Client: Which surface of the target does this nanobody cover?

Consultant: The target is a YdhG-like domain-containing protein from Streptomycetaceae. The binder covers part of its N-terminal helix, a set of strands bearing aromatic side chains, and the adjoining loops. Nothing here comes from an assay: structures and effects on binding are all computed.

Client: Here is the target sequence: MDRVQEYIDAIPPGHRPLFDRVSGLILKEFPQVSVALSYGMPTYRVGKRRLYIGVWWHGVSIYGWGTDRDGGFSARHPTLISGKATIRLRSMDMAAVTDDELRALIRAALTA

And the starting nanobody: EVQLVESGGGVVQPGRSLRLSCAASGFTFKDYMMHWVRQAPGKGLEWIGNIFGEDIINYNPSLKSLVTISRDDSTNTLYLQMNSLRAEDTAIYYCARDLEFSFYIGFLYWGKGTLVTVSS

Backbone model:
């Protein structure tokens, strides 16, 4: 069985729409992306670049974009940045963050 | 079987530094996010931080300036560097591994802990 699909099927219902939004944007932007489970979460890889998308108790976190490769996301949403390299999204944040902002992050992170 | 063994604890004077180690075995260490947590006498557990991948590290904001987490995947070892230690840093320090999927809450695998006592 696909370990990524096992993860997705088990996502708590309260976090599933937010995960699906982020994951769907990655898949649409990079249809040939490789998806595998790493560090207990779906990992989207293009060449040597990758994003980790993890569901946690409080929502969905995005990791791995690299220094200066966030498409300006941190500057626009400093309150959503946790630690050194984590974007933390809760269900209440869905309306405050646009799909275009997420696409800009995704493009910046995964384009070689 | 999964094993986590902390070491490096002991009695230190305030203002000194201490480096803790966690030896891991029984799993593919490099594939797991690892955590440090501590428990001071009479207190609940306090998360210190985690580390995964090549360079992704997150810290409890109240401890960020005092600690550094690192790992060596070639020796299956997790490290916690603590600087400018204070009496309030006295605690049992544990390393922990997450569950199989990130959304399972809690640490299934814990070390036995190592006691750090900061005392004049």
């Amino acid at each position: 069985m696909d370990r990524v699909q096992e993860y997705i099927d088990a996502i708590p219902p309260g976090h599933r729409p937010l995960f699906d939004r982020v994951s769907g944007l990655i898949l649409k932007e990079f249809p040939q992306v490789s998806v595998a489970l790493s560090y207990g979460m779906p990992t989207y890889r293009v060449g040597k670049r990758r994003l980790y998308i993890g569901v946690w108790w409080h929502g969905v976190s995005i990791y791995g974009w690299g220094t200066d490769r966030d498409g300006g996301f941190s500057a626009r949403h400093p309150t959503l940045i946790s630690g050194k390299a984590t974007i933390r999204l809760r269900s209440m944040d869905m309306a405050a963050v646009t799909d275009d902002e997420l696409r800009a992050l995704i493009r910046a992170a995964l384009t070689a | 079987e999964v094993q986590l063994v902390e070491s490096g604890g002991g009695v230190v004077q305030p203002g000194r530094s201490l480096r803790l180690s966690c030896a891991a075995s029984g799993f593919t260490f490099k594939d797991y996010m690892m955590h440090w947590v501590r428990q001071a006498p009479g207190k609940g557990l306090e998360w210190i931080g985690n580390i995964f991948g090549e360079d992704i590290i997150n810290y409890n904001p109240s401890l960020k300036s005092l600690v550094t987490i690192s790992r060596d995947d070639s020796t299956n070892t997790l490290y916690l560097q603590m600087n400018s230690l204070r009496a309030e840093d006295t605690a049992i320090y544990y390393c922990a591994r997450d569950l199989e999927f990130s959304f399972y809450i809690g640490f299934l695998y814990w070390g036995k802990g190592t006691l750090v006592t900061v005392s004049s």

Numbering runs sequentially along each chain, with no antibody scheme. What happens in the first round, with D98Q in the binder's CDR3?

Consultant: Asp98 has no lasting contact with the target. The substitution gives a predicted gain and becomes the working design. Gln98 rests against target Trp56, and binder Phe103 gains a backbone hydrogen bond with target Trp57, although binder Ser102 loses its bonds to target Tyr7 and Gly40. A neutral amide may suit this aromatic neighborhood better than a charge.

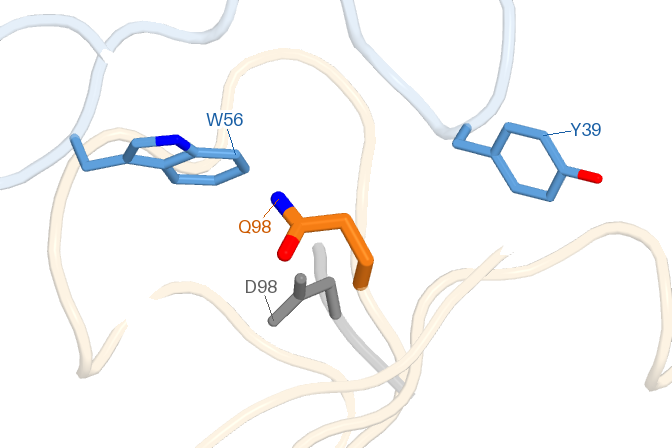
D98Q is shown with the old side chain gray, the new one orange, and target Tyr39 and Trp56 blue. These views use one predicted model apiece and draw its polar contacts as dashes; some don't hold up in repeat predictions, and the text doesn't count them.

Client: What about I57T/F107D?

Consultant: Ile57 in CDR2 only grazes target Gly83 and Lys84, and Phe107 in CDR3 makes no consistent contact. Computed binding goes up, and both substitutions are kept. The Thr57 backbone hydrogen-bonds to target Thr86, while binder Asn58 trades that partner for target Ser82, which also pairs with the backbone of binder Tyr59. Asp107 stays off the target. CDR2 may be better seated, but neither substitution can be credited alone.

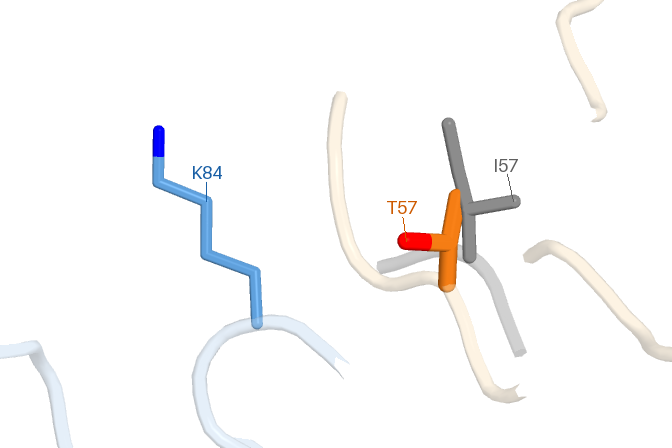
I57T is shown beside target Lys84.

Client: And N58E, next door?

Consultant: Asn58 lies against target Tyr63 and Thr86 and hydrogen-bonds to Ser82. This round brings a large predicted gain, so Glu58 joins the working design. It hydrogen-bonds to target Ser61, Tyr63 and Ser82, and binder Trp47 now meets target His58. The longer carboxylate probably reaches a cluster of hydroxyls that asparagine cannot fully engage.

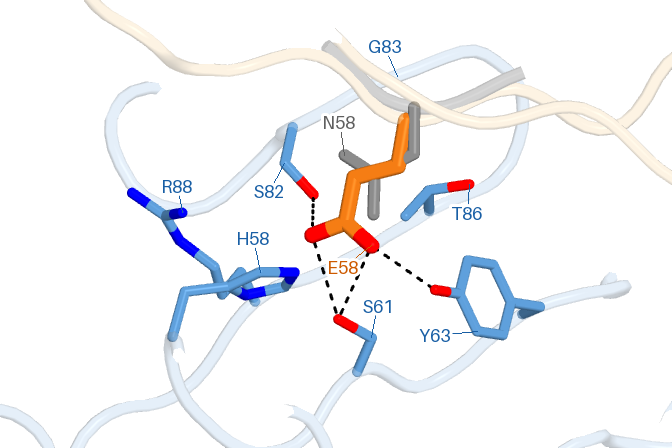
N58E is shown among target Ser61, Tyr63, Ser82 and Thr86.

Client: How does E100Y fare?

Consultant: Glu100 in CDR3 forms a salt bridge with Arg3 on the target's helix. Predicted binding is essentially unchanged, so glutamate stays. Tyr100 hydrogen-bonds to target Arg3 and Glu6 and leans on Arg3 and Leu37, which may offset the lost charge pair.

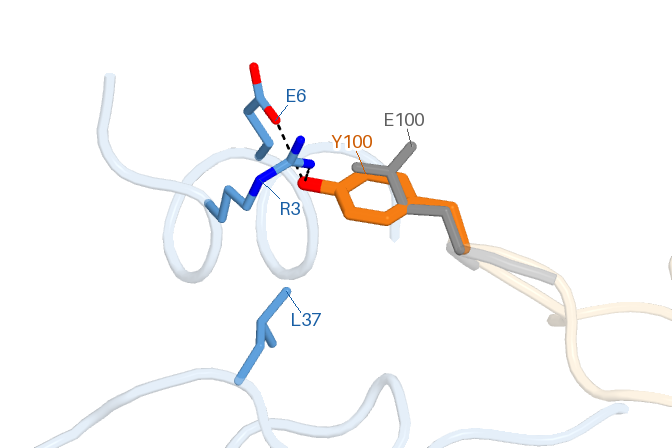
E100Y is shown with target Arg3, Glu6 and Leu37.

Client: And E100D?

Consultant: This shortens the acid paired with target Arg3. Computed binding holds about level, and the substitution is not adopted. Asp100 makes the same salt bridge, so the exact reach seems unimportant.

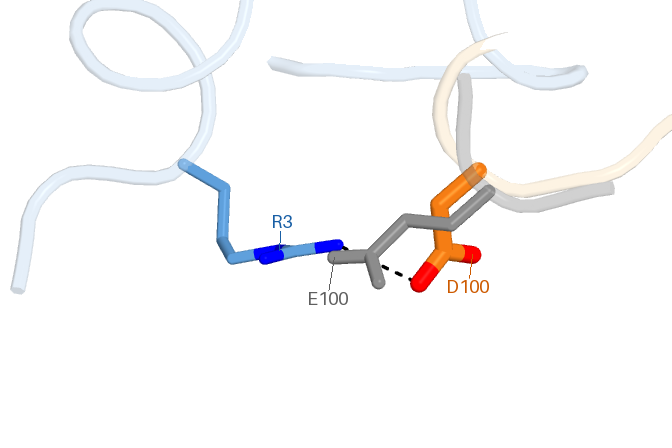
E100D is shown with target Arg3.

Client: What does T57L/Y104V do?

Consultant: In the working design, Thr57 hydrogen-bonds to the backbone of target Lys84 through both its own backbone and its hydroxyl, while Tyr104 rests on target Pro12. The result is a large predicted loss, and the pair is dropped. Leu57 keeps the backbone bonds but has no hydroxyl, and Val104 merely brushes target Trp57. Binder Phe52 also loses target Met41 and Tyr52. The missing hydroxyl, the missing ring or both could be responsible.

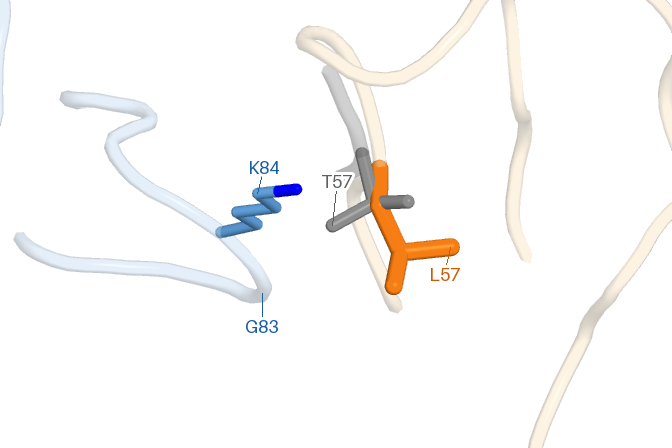
T57L is shown beside target Gly83 and Lys84.

Client: How about F101L/I105L in CDR3?

Consultant: Phe101 sits against target Glu6 and Tyr7, and Ile105 against target Trp57. Predicted binding hardly moves, leaving the working design as it is. Each leucine keeps its predecessor's partners, suggesting that a similar hydrophobic side chain suffices at either site.

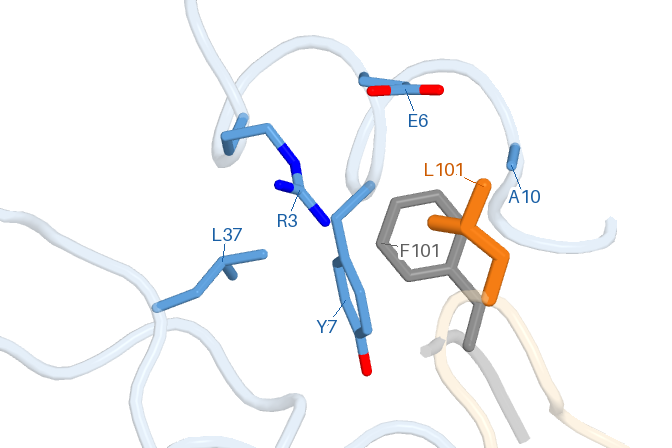
F101L is shown with target Arg3, Glu6, Tyr7, Ala10 and Leu37.

Client: What follows from H35G in CDR1?

Consultant: His35 makes only glancing contact with target Trp57. The substitution is computed to be strongly unfavorable and is set aside. The variant has no reliably predicted placement on the target, so contacts cannot explain the result. Histidine may support the surrounding binder loops, where glycine would leave a cavity and add flexibility.

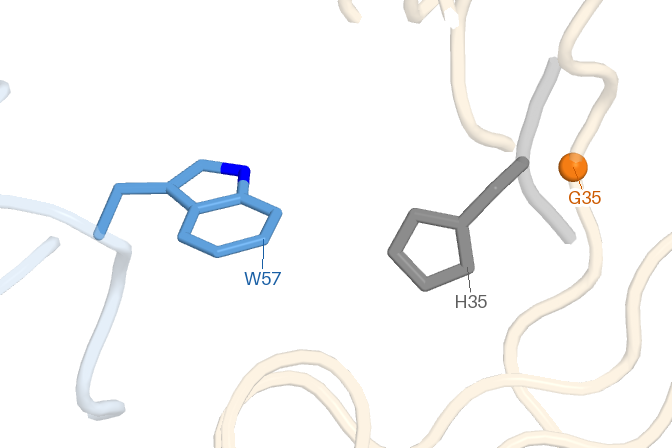
H35G is shown near target Trp57.

Client: What about E100Q?

Consultant: This neutralizes the partner of target Arg3. There is no appreciable predicted gain or loss, and Glu100 remains. Gln100 just skims target Glu6 and Gly40. Together with the tyrosine and aspartate variants, this suggests that the salt bridge contributes little, as is common for exposed charge pairs.

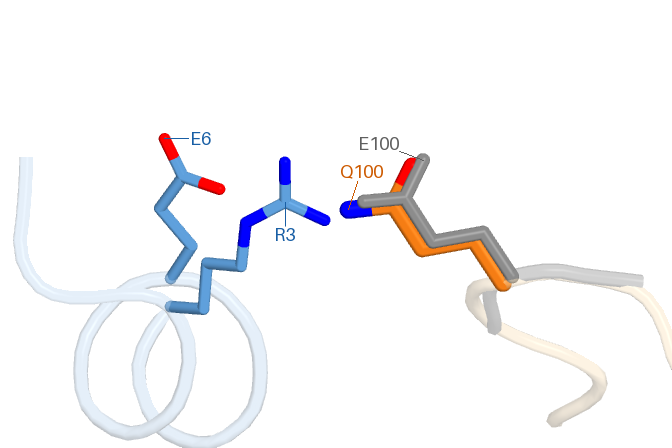
E100Q is shown with target Arg3 and Glu6.

Client: And T57E/E58N?

Consultant: Thr57 bonds to target Lys84 and Thr86, and Glu58 to target Ser61, Tyr63 and Ser82. Computed binding goes down sharply, so neither substitution is kept. Glu57 retains only the backbone pairing with Lys84. Asn58 bonds to Thr86 in place of glutamate's partners, and binder Tyr59 loses its backbone link to target Ser82. The thinner network is the likely cause, though each substitution's share is unclear.

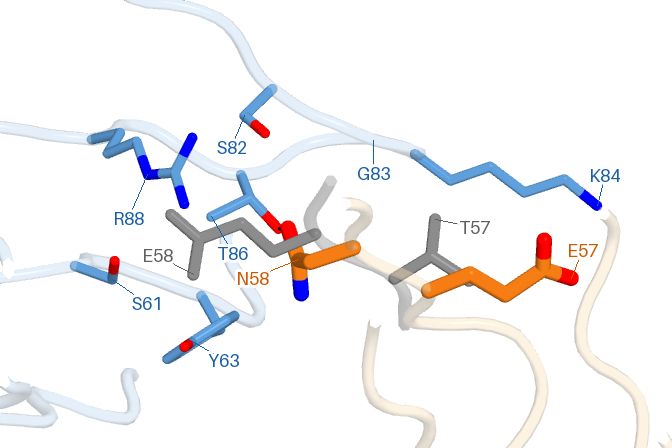
T57E/E58N is shown with target Ser61, Tyr63, Ser82, Lys84 and Thr86.

Client: How does F52V/F103K turn out?

Consultant: Binder Phe52 nestles among target Tyr39, Met41, Tyr52 and Tyr63. Binder Phe103 contacts target Tyr7, Ala10, Ile11, Pro12 and Val55. Predicted binding is greatly reduced, and both phenylalanines stay. Val52 keeps the same neighbors, but Lys103 touches only Tyr7 and loses the backbone bond to target Trp57. A charge plausibly suits that nonpolar pocket poorly, although the smaller valine may cost something too.

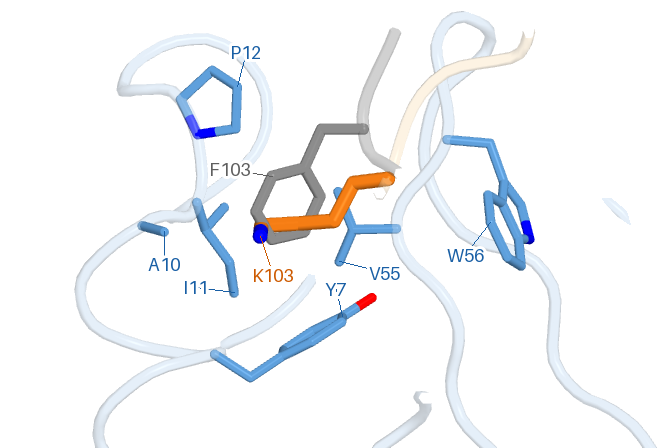
F103K is shown with target Tyr7, Ala10, Ile11, Pro12 and Val55.

Client: What happens with T57M/Q98W?

Consultant: Thr57 bonds to target Lys84 and Thr86, and in the working design Gln98 hydrogen-bonds to the backbone of target Tyr39. The pair is computed to be very unfavorable and is not carried forward. Met57 keeps only the backbone pairing with Lys84, and Trp98 finds no stable partner. The binder shifts, forming salt bridges to target Arg88 while its Met33 leaves target Met41 and Trp56. Added bulk and lost hydrogen bonds may both contribute.

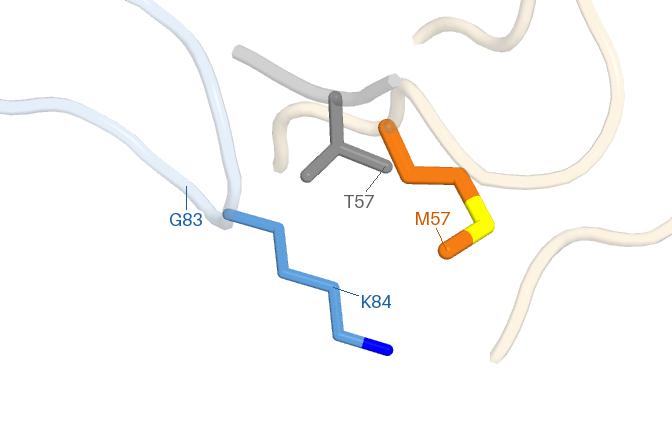
T57M is shown beside target Gly83 and Lys84.

Client: And F52L by itself?

Consultant: The Phe52 ring lies among target Tyr39, Met41, Tyr52 and Tyr63. This is a predicted loss, so phenylalanine is retained. Leu52 touches all the same residues, so the list of partners does not explain it. An aromatic ring probably fits against the tyrosines more fully than a smaller, branched side chain.

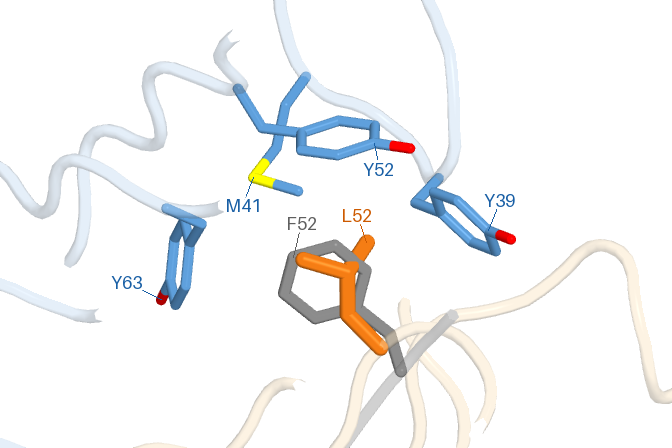
F52L is shown among target Tyr39, Met41, Tyr52 and Tyr63.

Client: What does Y59Q do?

Consultant: Tyr59 pairs backbone to backbone with target Ser82. Computed binding stays much the same, as does the working design, which keeps tyrosine. Gln59 still bonds to Ser82 through its backbone, which may be why the side chain matters little. Binder Glu58 meanwhile exchanges target Ser82 for His58 and Arg88.

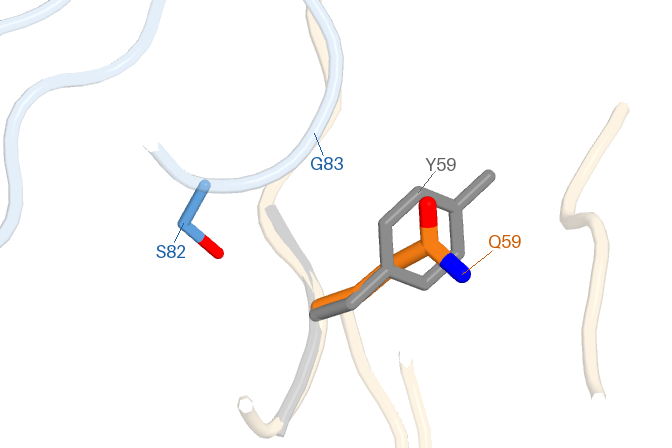
Y59Q is shown with target Ser82 and Gly83.

Client: How about I56V?

Consultant: Ile56 in CDR2 touches target Tyr52 and Tyr63. The substitution is computed to be roughly neutral and is not taken up. Val56 reaches only Tyr63, so the contact with Tyr52 appears dispensable at this position.

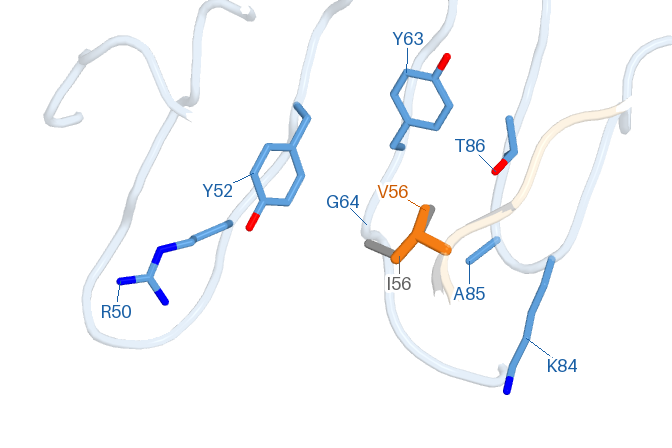
I56V is shown with target Arg50, Tyr52, Tyr63 and Thr86.

Client: And E58N/I105L?

Consultant: Glu58 hydrogen-bonds to target Ser61, Tyr63 and Ser82, and Ile105 rests on target Trp57. Predicted binding is much reduced, and the pair is discarded. Asn58 keeps only the Ser82 bond among those, while Leu105 still meets Trp57. Position 58 is the likely cause, since N58E alone gives a large predicted gain and I105L is tolerated alongside F101L.

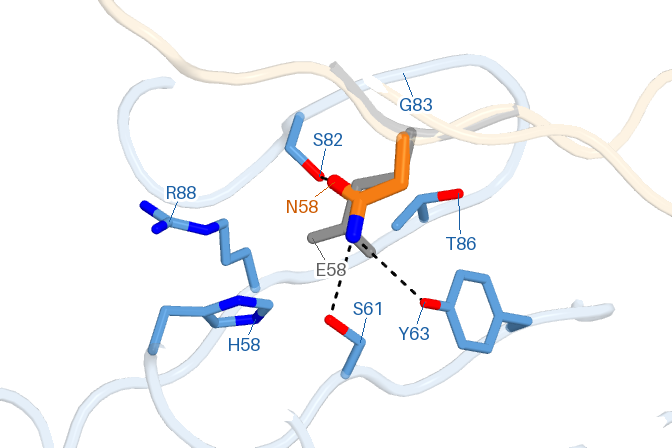
E58N is shown among target Ser61, Tyr63, Ser82 and Thr86.

Client: Which design comes out best overall?

Consultant: The one carrying I57T/N58E/D98Q/F107D, with a confidently modelled interface and a large predicted gain over the start. Its sequence is: EVQLVESGGGVVQPGRSLRLSCAASGFTFKDYMMHWVRQAPGKGLEWIGNIFGEDITEYNPSLKSLVTISRDDSTNTLYLQMNSLRAEDTAIYYCARQLEFSFYIGDLYWGKGTLVTVSS

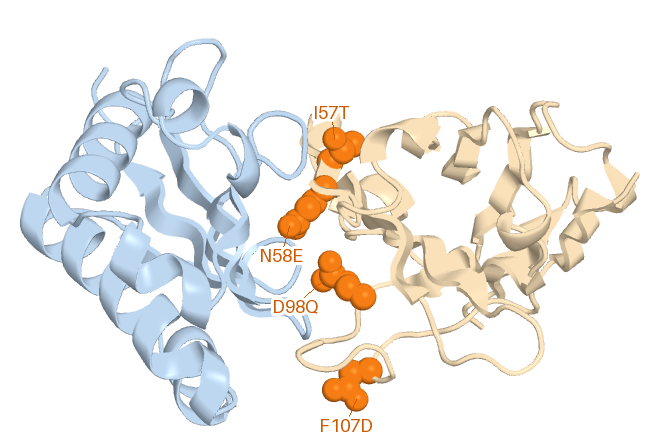
The final complex is shown with the target pale blue, the binder pale orange, and the side chains of I57T/N58E/D98Q/F107D as orange spheres.

Client: So what does this target want from a binder?

Consultant: The predictions favor a hydrogen-bonding CDR2 supported by aromatic packing. The clearest preference is glutamate at binder position 58, facing target Ser61, Tyr63 and Ser82. They also favor phenylalanine at 52 against the target's tyrosines, glutamine over aspartate at 98, and keeping histidine at 35. Threonine at 57, phenylalanine in the nonpolar pocket at 103 and tyrosine at 104 look valuable, though that evidence comes from paired substitutions, and Asp107's own contribution is unknown.

Binder positions 56, 59, 100, 101 and 105 accept the alternatives tried with little change in predicted binding. The predictions argue against asparagine at 58, glycine at 35 and a smaller aliphatic residue at 52. Less certainly, they argue against losing the hydroxyl at 57, a bulky ring at 98, a charge at 103 or valine at 104.